Tuning a minibinder against YjiE

The target is the HTH-type transcriptional regulator YjiE from Pseudomonadota, possibly a single domain of it: MNFSWLDDFLALDSTGNFSRAAEMRHMTQPAFGRRIKSLEEWIGTELFDRSTHPIRLTVAGEWFRTTATELLEQIAKVPGEARRIAQATSSSLPFAATHALSFTFLPGWLQKFDALTTGGT

The starting design is an 84-residue minibinder: SRLRRSLRQLIALVRRNVRKGERTDPESIMMLFAMVRVFLKRNGLVDIAEEVSRIIIEGDSPQEALRKVAVALERFEEELEAND

Co-folded model of the target and the binder:
Amino acid sequence: MNFSWLDDFLALDSTGNFSRAAEMRHMTQPAFGRRIKSLEEWIGTELFDRSTHPIRLTVAGEWFRTTATELLEQIAKVPGEARRIAQATSSSLPFAATHALSFTFLPGWLQKFDALTTGGT
Amino acid sequence: SRLRRSLRQLIALVRRNVRKGERTDPESIMMLFAMVRVFLKRNGLVDIAEEVSRIIIEGDSPQEALRKVAVALERFEEELEAND
């Protein structure tokens, strides 16, 4: 599981079409299909109903869309925090972003890294 | 009831990764913590969100913290069921 699977999910949701979503994600349709299947296996259930045209979400897919949208919004707020963490720890920027997001349950200390993310400063 | 169904789906996902034990990669665990955080915050569930945050901070390992998060969520879901 990684954060790029969130973008893959939303690409398929918005297009309803594996070929078009794969083009948006800059990969072949077979490669894109495998990424969606891997996400569904990690979740433990199908997120897309492939029997419809256009392809639509299952009930679990609707739940995941809400989560994926909010996660991507929170990730967008992390760059300043991740940059500081990566510099302090010699970590890669994507790894530091994942670390910073995991500490979003620590509002007080996260507010110290970027005043734009909370009302604390 | 939609809240409870969504919470049960989230608990099931957390529990699958608890059952994997040490085979669960750290990125999956961190993603699950983020997903739990987003769900609780979106639904205004402040007390359980604070409990989950303490579990994550104080955990001796990611796997142990995830297991304790699962327990906390299950207890909370049972409380919701009792109040239906």
């Amino acid at each position: 599981m990684n954060f790029s699977w969130l973008d893959d999910f939303l690409a398929l949701d918005s297009t309803g079409n594996f070929s078009r979503a794969a083009e948006m994600r800059h990969m072949t349709q077979p490669a894109f299909g495998r990424r969606i299947k891997s996400l569904e296996e990690w979740i433990g259930t199908e997120l897309f109903d492939r029997s419809t045209h256009p392809i639509r979400l299952t009930v679990a897919g609707e739940w995941f869309r809400t989560t994926a949208t909010e996660l991507l919004e929170q990730i967008a707020k992390v760059p300043g925090e991740a940059r500081r963490i990566a510099q302090a720890t010699s970590s890669s920027l994507p790894f530091a972003a994942t670390h910073a997001l995991s500490f979003t349950f620590l509002p007080g200390w996260l507010q110290k890294f970027d005043a734009l993310t909370t009302g604390g400063t | 009831s939609r809240l409870r169904r969504s919470l049960r789906q989230l608990i099931a996902l957390v529990r699958r990764n608890v059952r994997k034990g040490e085979r669960t990669d750290p990125e999956s665990i961190m993603m699950l913590f983020a997903m739990v955080r987003v769900f609780l915050k979106r639904n205004g569930l402040v007390d359980i969100a604070e409990e989950v945050s303490r579990i994550i901070i104080e955990g001796d390992s990611p796997q142990e913290a995830l297991r304790k998060v699962a327990v906390a969520l299950e207890r909370f879901e049972e409380e919701l069921e009792a109040n239906d």

The site is largely hydrophobic, with a few polar footholds. The binder's first helix lies against target Trp42, Ile43 and Trp63. Its second helix touches the target's N-terminal residues, Trp42 and the stretch from Thr67 to Leu71, while its third reaches target Phe105. All structures and outcomes here are inferred from computer predictions, not measured. Each round makes one mutation in the baseline, the best design so far.

Round 1 changes arginine 16 to histidine in the first helix, and predicted affinity is lower than the baseline's. Arg16 hydrogen-bonds to the backbone of target Glu41, Trp42 and Ile43 and rests against Gly44. With histidine, the binder has no reliable placement. The shorter side chain probably cannot reproduce arginine's reach and hydrogen bonding.

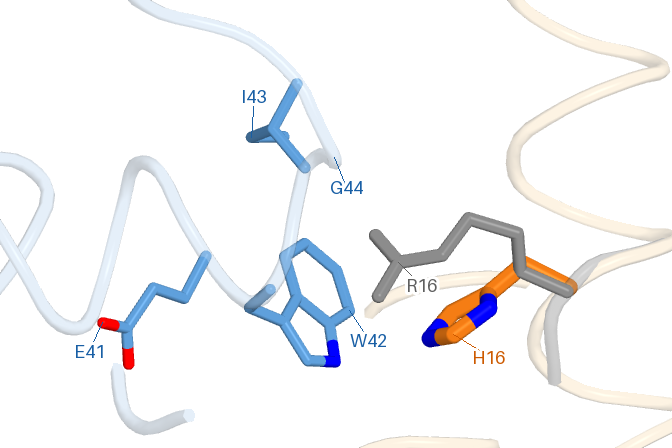
Arginine 16 (gray) to histidine (orange), overlaid on the baseline pose, with target Glu41, Trp42, Ile43 and Gly44 in blue. Only one of the repeated predictions is pictured each time, with dashes for its possible hydrogen bonds; the text goes by what most predictions agree on, which may be fewer bonds.

Round 2 takes alanine 34 to glutamine in the second helix, and the variant is predicted to bind more loosely. Ala34 only grazes target Leu71, and the glutamine version cannot be positioned with confidence. A long polar side chain may be hard to satisfy beside this greasy surface.

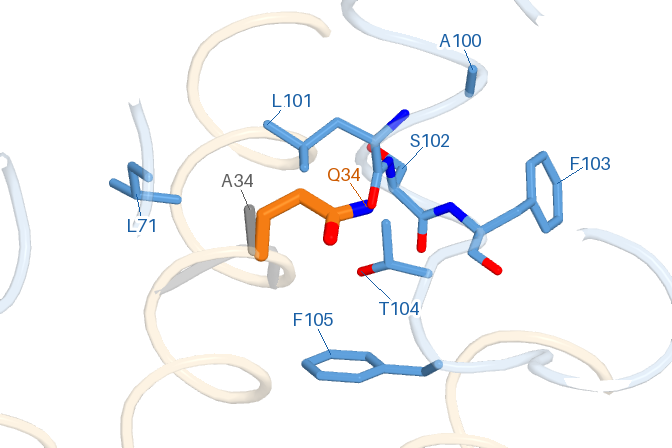
Alanine 34 to glutamine, overlaid on the baseline pose, with target Leu71 and Ala100 through Phe105.

In round 3, aspartate 25 to proline, computed affinity sinks below the baseline. Asp25 sits in the loop before the second helix and just brushes target Met1. Proline leaves the binding arrangement uncertain. So faint a contact explains little, though proline's rigid backbone may disturb the turn.

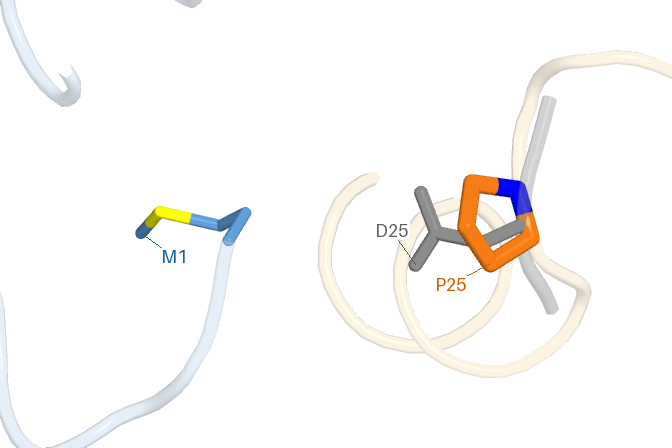
Aspartate 25 to proline, overlaid on the baseline pose, with target Met1.

Round 4 tries arginine 42 to threonine in the second helix. Should it be adopted, the target is expected to be held more weakly. Arg42 lies against target Glu70 and forms a salt bridge with it. Threonine is short and neutral, so it cannot make that bridge, which may be why no convincing complex emerges.

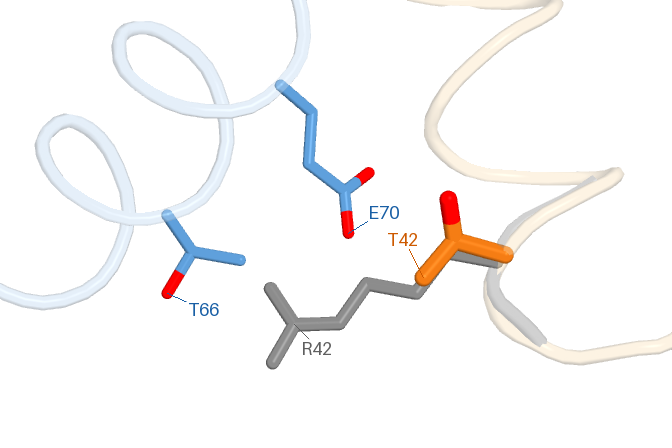
Arginine 42 to threonine, overlaid on the baseline pose, with target Thr66 and Glu70.

Round 5, methionine 31 to phenylalanine in the second helix, gives similar predicted affinity. Both side chains nestle against target Met1, Phe3, Leu6 and Trp42, and the ring adds Leu71. Elsewhere, binder Ile56 gains target Phe103, but other contacts go, including binder Ser28's hydrogen bond to target Trp42. The gains and losses seem to cancel, and methionine stays.

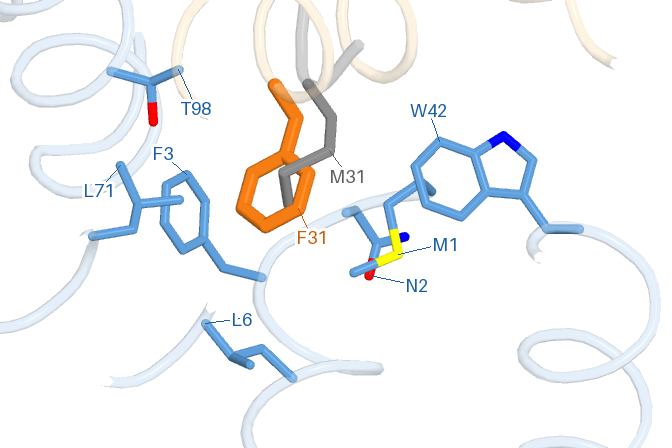
Methionine 31 to phenylalanine, with target Met1, Phe3, Leu6, Trp42 and Leu71.

With round 6's lysine 20 to tryptophan, in the first helix, the design is modelled to bind more loosely. Lys20 makes only glancing contact with target Trp42, and the variant has no well-defined position on the target. The contacts do not say why. The starting design is still the baseline.

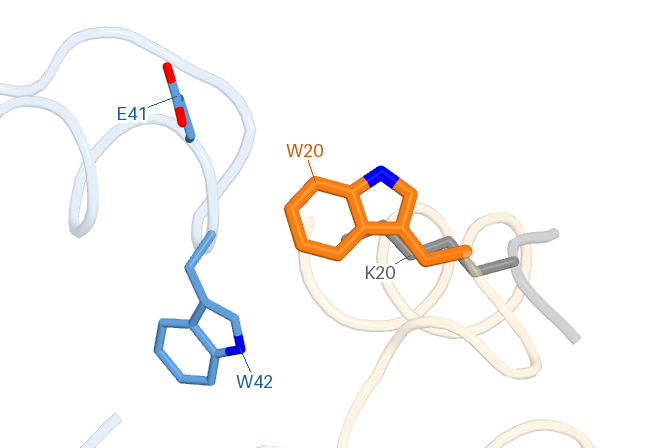
Lysine 20 to tryptophan, with target Glu41 and Trp42.

Round 7 changes leucine 10 to phenylalanine in the first helix, and predicted affinity rises above the baseline. Leucine touches target Trp63, while phenylalanine keeps that contact and extends to Thr67. The broader aromatic face probably covers this patch better, even though binder Ser28 loses its hydrogen bond to target Trp42 and binder Met30 leaves target Thr98. Phe10 joins the baseline.

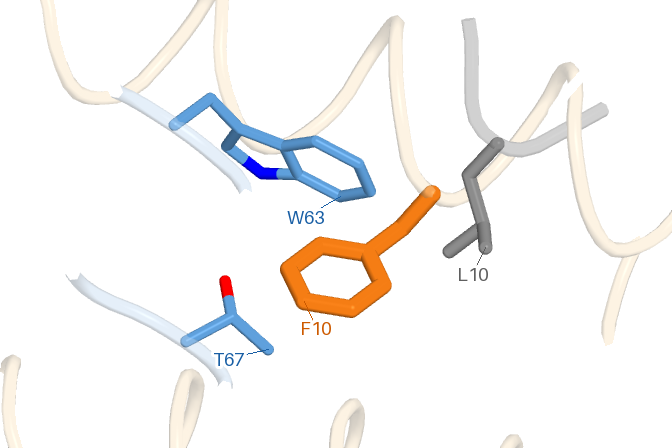
Leucine 10 to phenylalanine, with target Trp63 and Thr67.

Round 8 is glutamate 27 to aspartate in the second helix, and adopting it would weaken the predicted hold. Glu27 lies against target Asn2 and Phe95, whereas aspartate meets Pro94 instead. Binder Arg16 also loses its hydrogen bond to the target's Trp42 backbone. Since the charge is unchanged, side-chain length or shape probably matters.

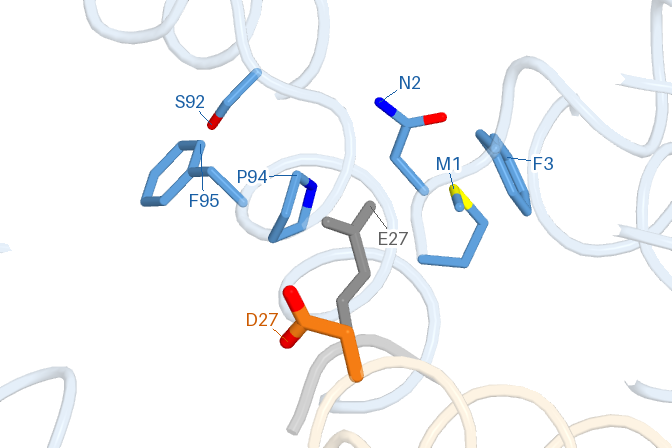
Glutamate 27 to aspartate, with target Asn2, Pro94 and Phe95.

For round 9, glutamate 27 to arginine, computed affinity is lower than the baseline's. Arginine also trades target Asn2 and Phe95 for Pro94. The same Arg16 bond goes, as does binder Met31's contact with target Leu6, and new contacts with target Thr98 and Leu101 do not compensate. A shorter acid and a longer base both fall short, suggesting that glutamate has a particular fit here.

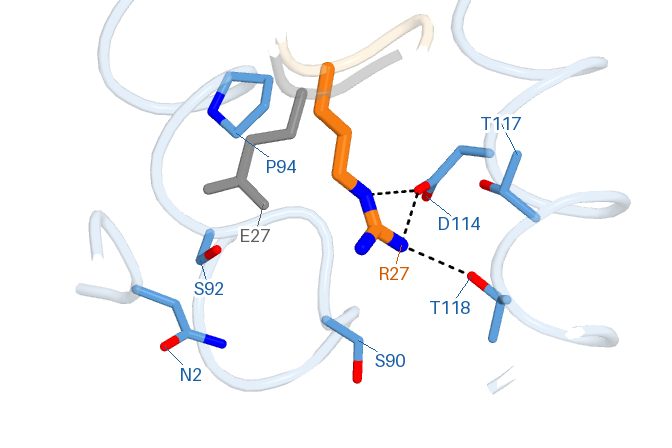
Glutamate 27 to arginine, with target Asn2, Ser92, Pro94 and Asp114.

Round 10 takes phenylalanine 33 to serine in the second helix, and the variant is predicted to bind far more loosely. Phe33 only skims target Ser102, Phe103 and Trp109, yet with serine the complex can no longer be modelled reliably. Those light contacts hardly explain so large a drop. The ring may instead support the binder's own fold.

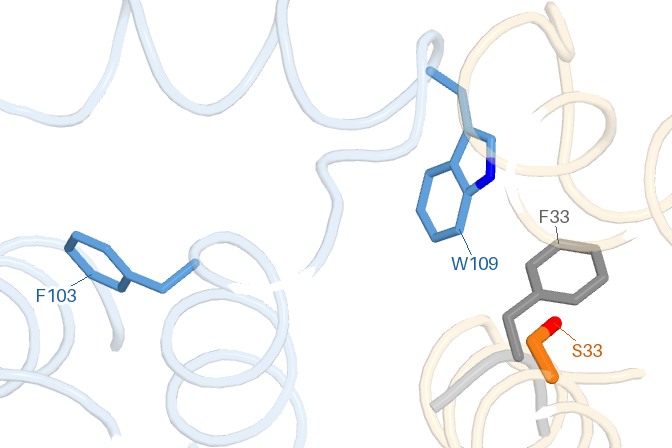
Phenylalanine 33 to serine, with target Phe103 and Trp109.

In round 11, asparagine 17 to tryptophan in the first helix, expected affinity falls far below the baseline. Asn17 sits at the edge of contact with target Trp42, and the tryptophan variant finds no dependable fit. Its double ring may be too bulky for the space.

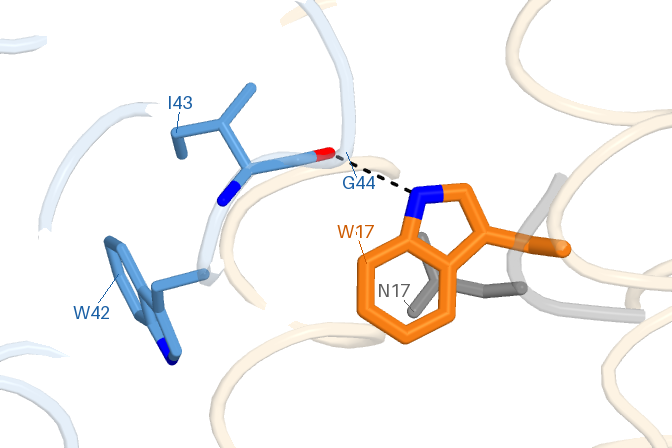
Asparagine 17 to tryptophan, with target Trp42, Ile43 and Gly44.

Round 12 tries aspartate 60 to asparagine, in the loop after the third helix. If it is adopted, the target is predicted to be held more weakly. Asp60 lightly contacts target Trp109 and Lys112, while asparagine keeps only the brush with Trp109. Removing the negative charge plausibly costs a weak attraction to the lysine.

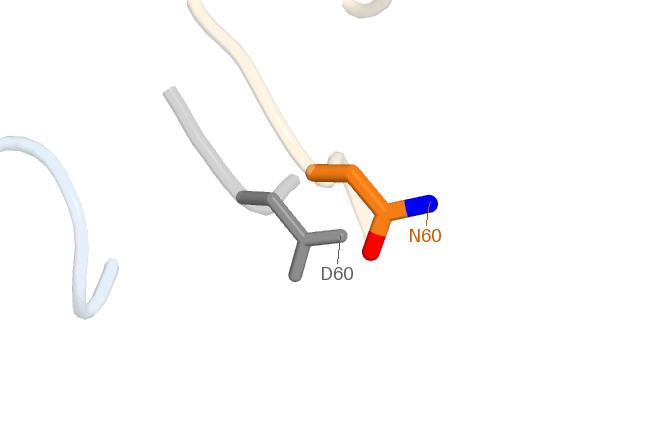
Aspartate 60 to asparagine, with no target residue close enough to draw.

Round 13, leucine 13 to valine in the first helix, gives higher predicted affinity. Both residues sit against target Trp42 and Ile43, so the differences lie elsewhere. Binder Ser28, Ala34 and Met35 gain contacts with target Met1, Thr98 and Phe64, respectively, while target Trp42 loses its contact with binder Met35 and its backbone bond to binder Arg16. The smaller side chain may let the helices settle more favorably, and that Arg16 bond appears dispensable. Val13 is carried forward with Phe10.

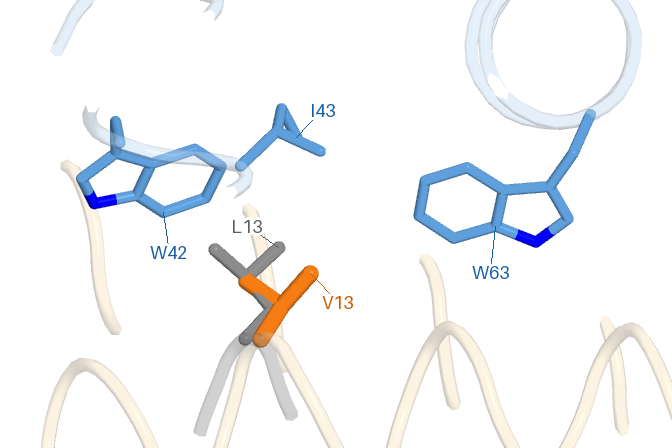
Leucine 13 to valine, with target Trp42, Ile43 and Trp63.

With round 14's asparagine 17 to histidine, the design is predicted to bind far more tightly. In the current baseline, Asn17 hydrogen-bonds to target Trp42. Histidine bonds to that residue's backbone and also presses against it. Binder Pro26 loses contact with target Leu110, and binder Ser28 loses a hydrogen bond to the target's Met1 backbone. A compact polar ring probably combines bonding and packing where tryptophan is too large, although tryptophan was tested on an earlier baseline. His17 is kept.

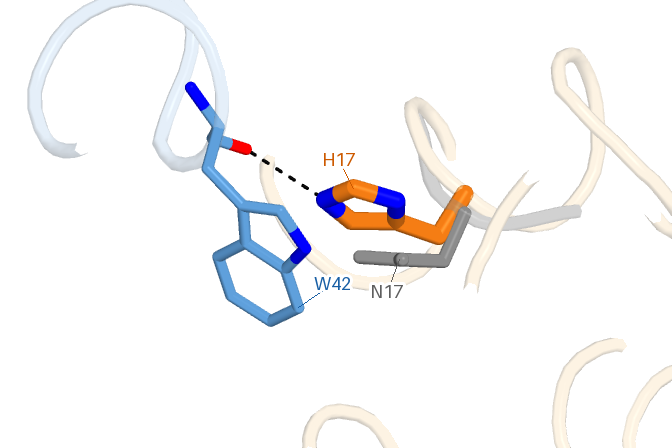
Asparagine 17 to histidine, with target Trp42.

Round 15 changes alanine 34 to leucine, and computed affinity stays about level with the baseline. Ala34's backbone now hydrogen-bonds to target Ser102, and leucine exchanges this for contact with Thr98. Binder Arg37 and Ser53 also lose interactions with target Ser102, and binder Glu27 leaves target Phe95. The new packing may offset those losses. Glutamine's earlier setback could thus reflect polarity more than size, though the baselines differ. Alanine stays.

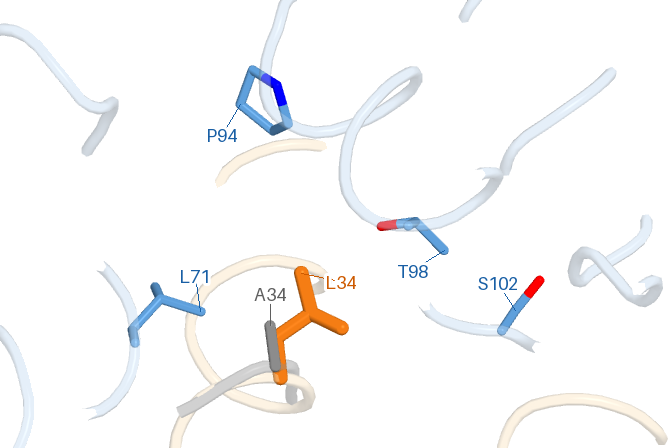
Alanine 34 to leucine, with target Leu71, Pro94, Thr98 and Ser102.

Round 16 is arginine 37 to glutamine in the second helix. Should it be adopted, the target is expected to be held about equally tightly. Arg37 hydrogen-bonds to the backbone of target Leu101 and Ser102, whereas glutamine makes no lasting contact. Binder Met30, Ser53 and Ile57 also lose interactions with target Trp109, Ser102 and Phe103, respectively. The contacts do not explain why this costs so little, and the baseline keeps arginine.

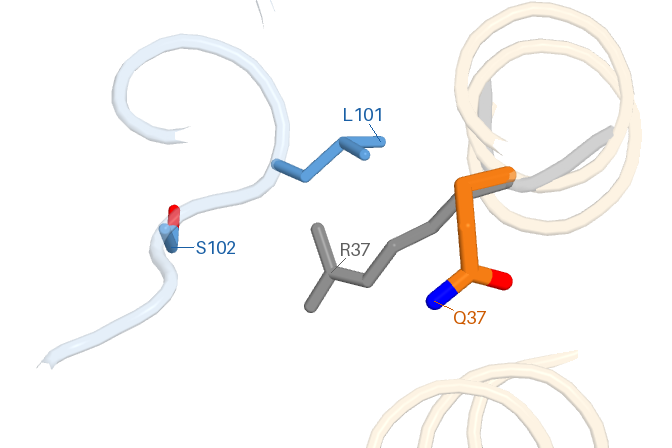
Arginine 37 to glutamine, with target Leu101 and Ser102.

The best design overall comes from round 14 and combines leucine 10 to phenylalanine, leucine 13 to valine and asparagine 17 to histidine. Its interface is modelled with confidence, and it is predicted to bind far better than the starting design.

Its sequence is: SRLRRSLRQFIAVVRRHVRKGERTDPESIMMLFAMVRVFLKRNGLVDIAEEVSRIIIEGDSPQEALRKVAVALERFEEELEAND

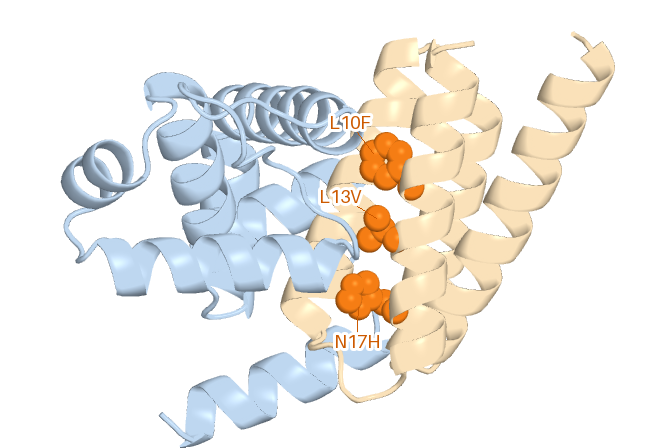
The final complex, with the target in pale blue, the binder in pale orange and the side chains that differ from the start as orange spheres.

The predictions favor a first helix closely fitted to target Trp42 and Trp63. On the binder, that means an aromatic ring at 10, a small branched hydrophobic side chain at 13, arginine at 16 to reach the target backbone, and a compact ring that can hydrogen-bond at 17.

On the second helix, binder Met30, Met31 and Met35 cover the target's hydrophobic surface, from Met1 and Leu6 to Phe64, Phe95 and Trp109, while binder Ile56 and Ile57 in the third helix meet target Phe103. Of these binder positions only 31 was varied, and it tolerates phenylalanine. The predictions also favor glutamate at 27 beside target Phe95, phenylalanine at 33, arginine at 42 facing target Glu70 and Glu73, and aspartate at 60. Position 34 accepts alanine or leucine, and 37 accepts arginine or glutamine.

The predictions argue against tryptophan at binder positions 17 and 20, proline at 25, glutamine at 34, and the shorter replacements tried for Arg16 and Arg42. They also caution against treating a lightly contacting residue as expendable, since both the steepest drops and the largest gain arise at positions that at first hardly meet the target.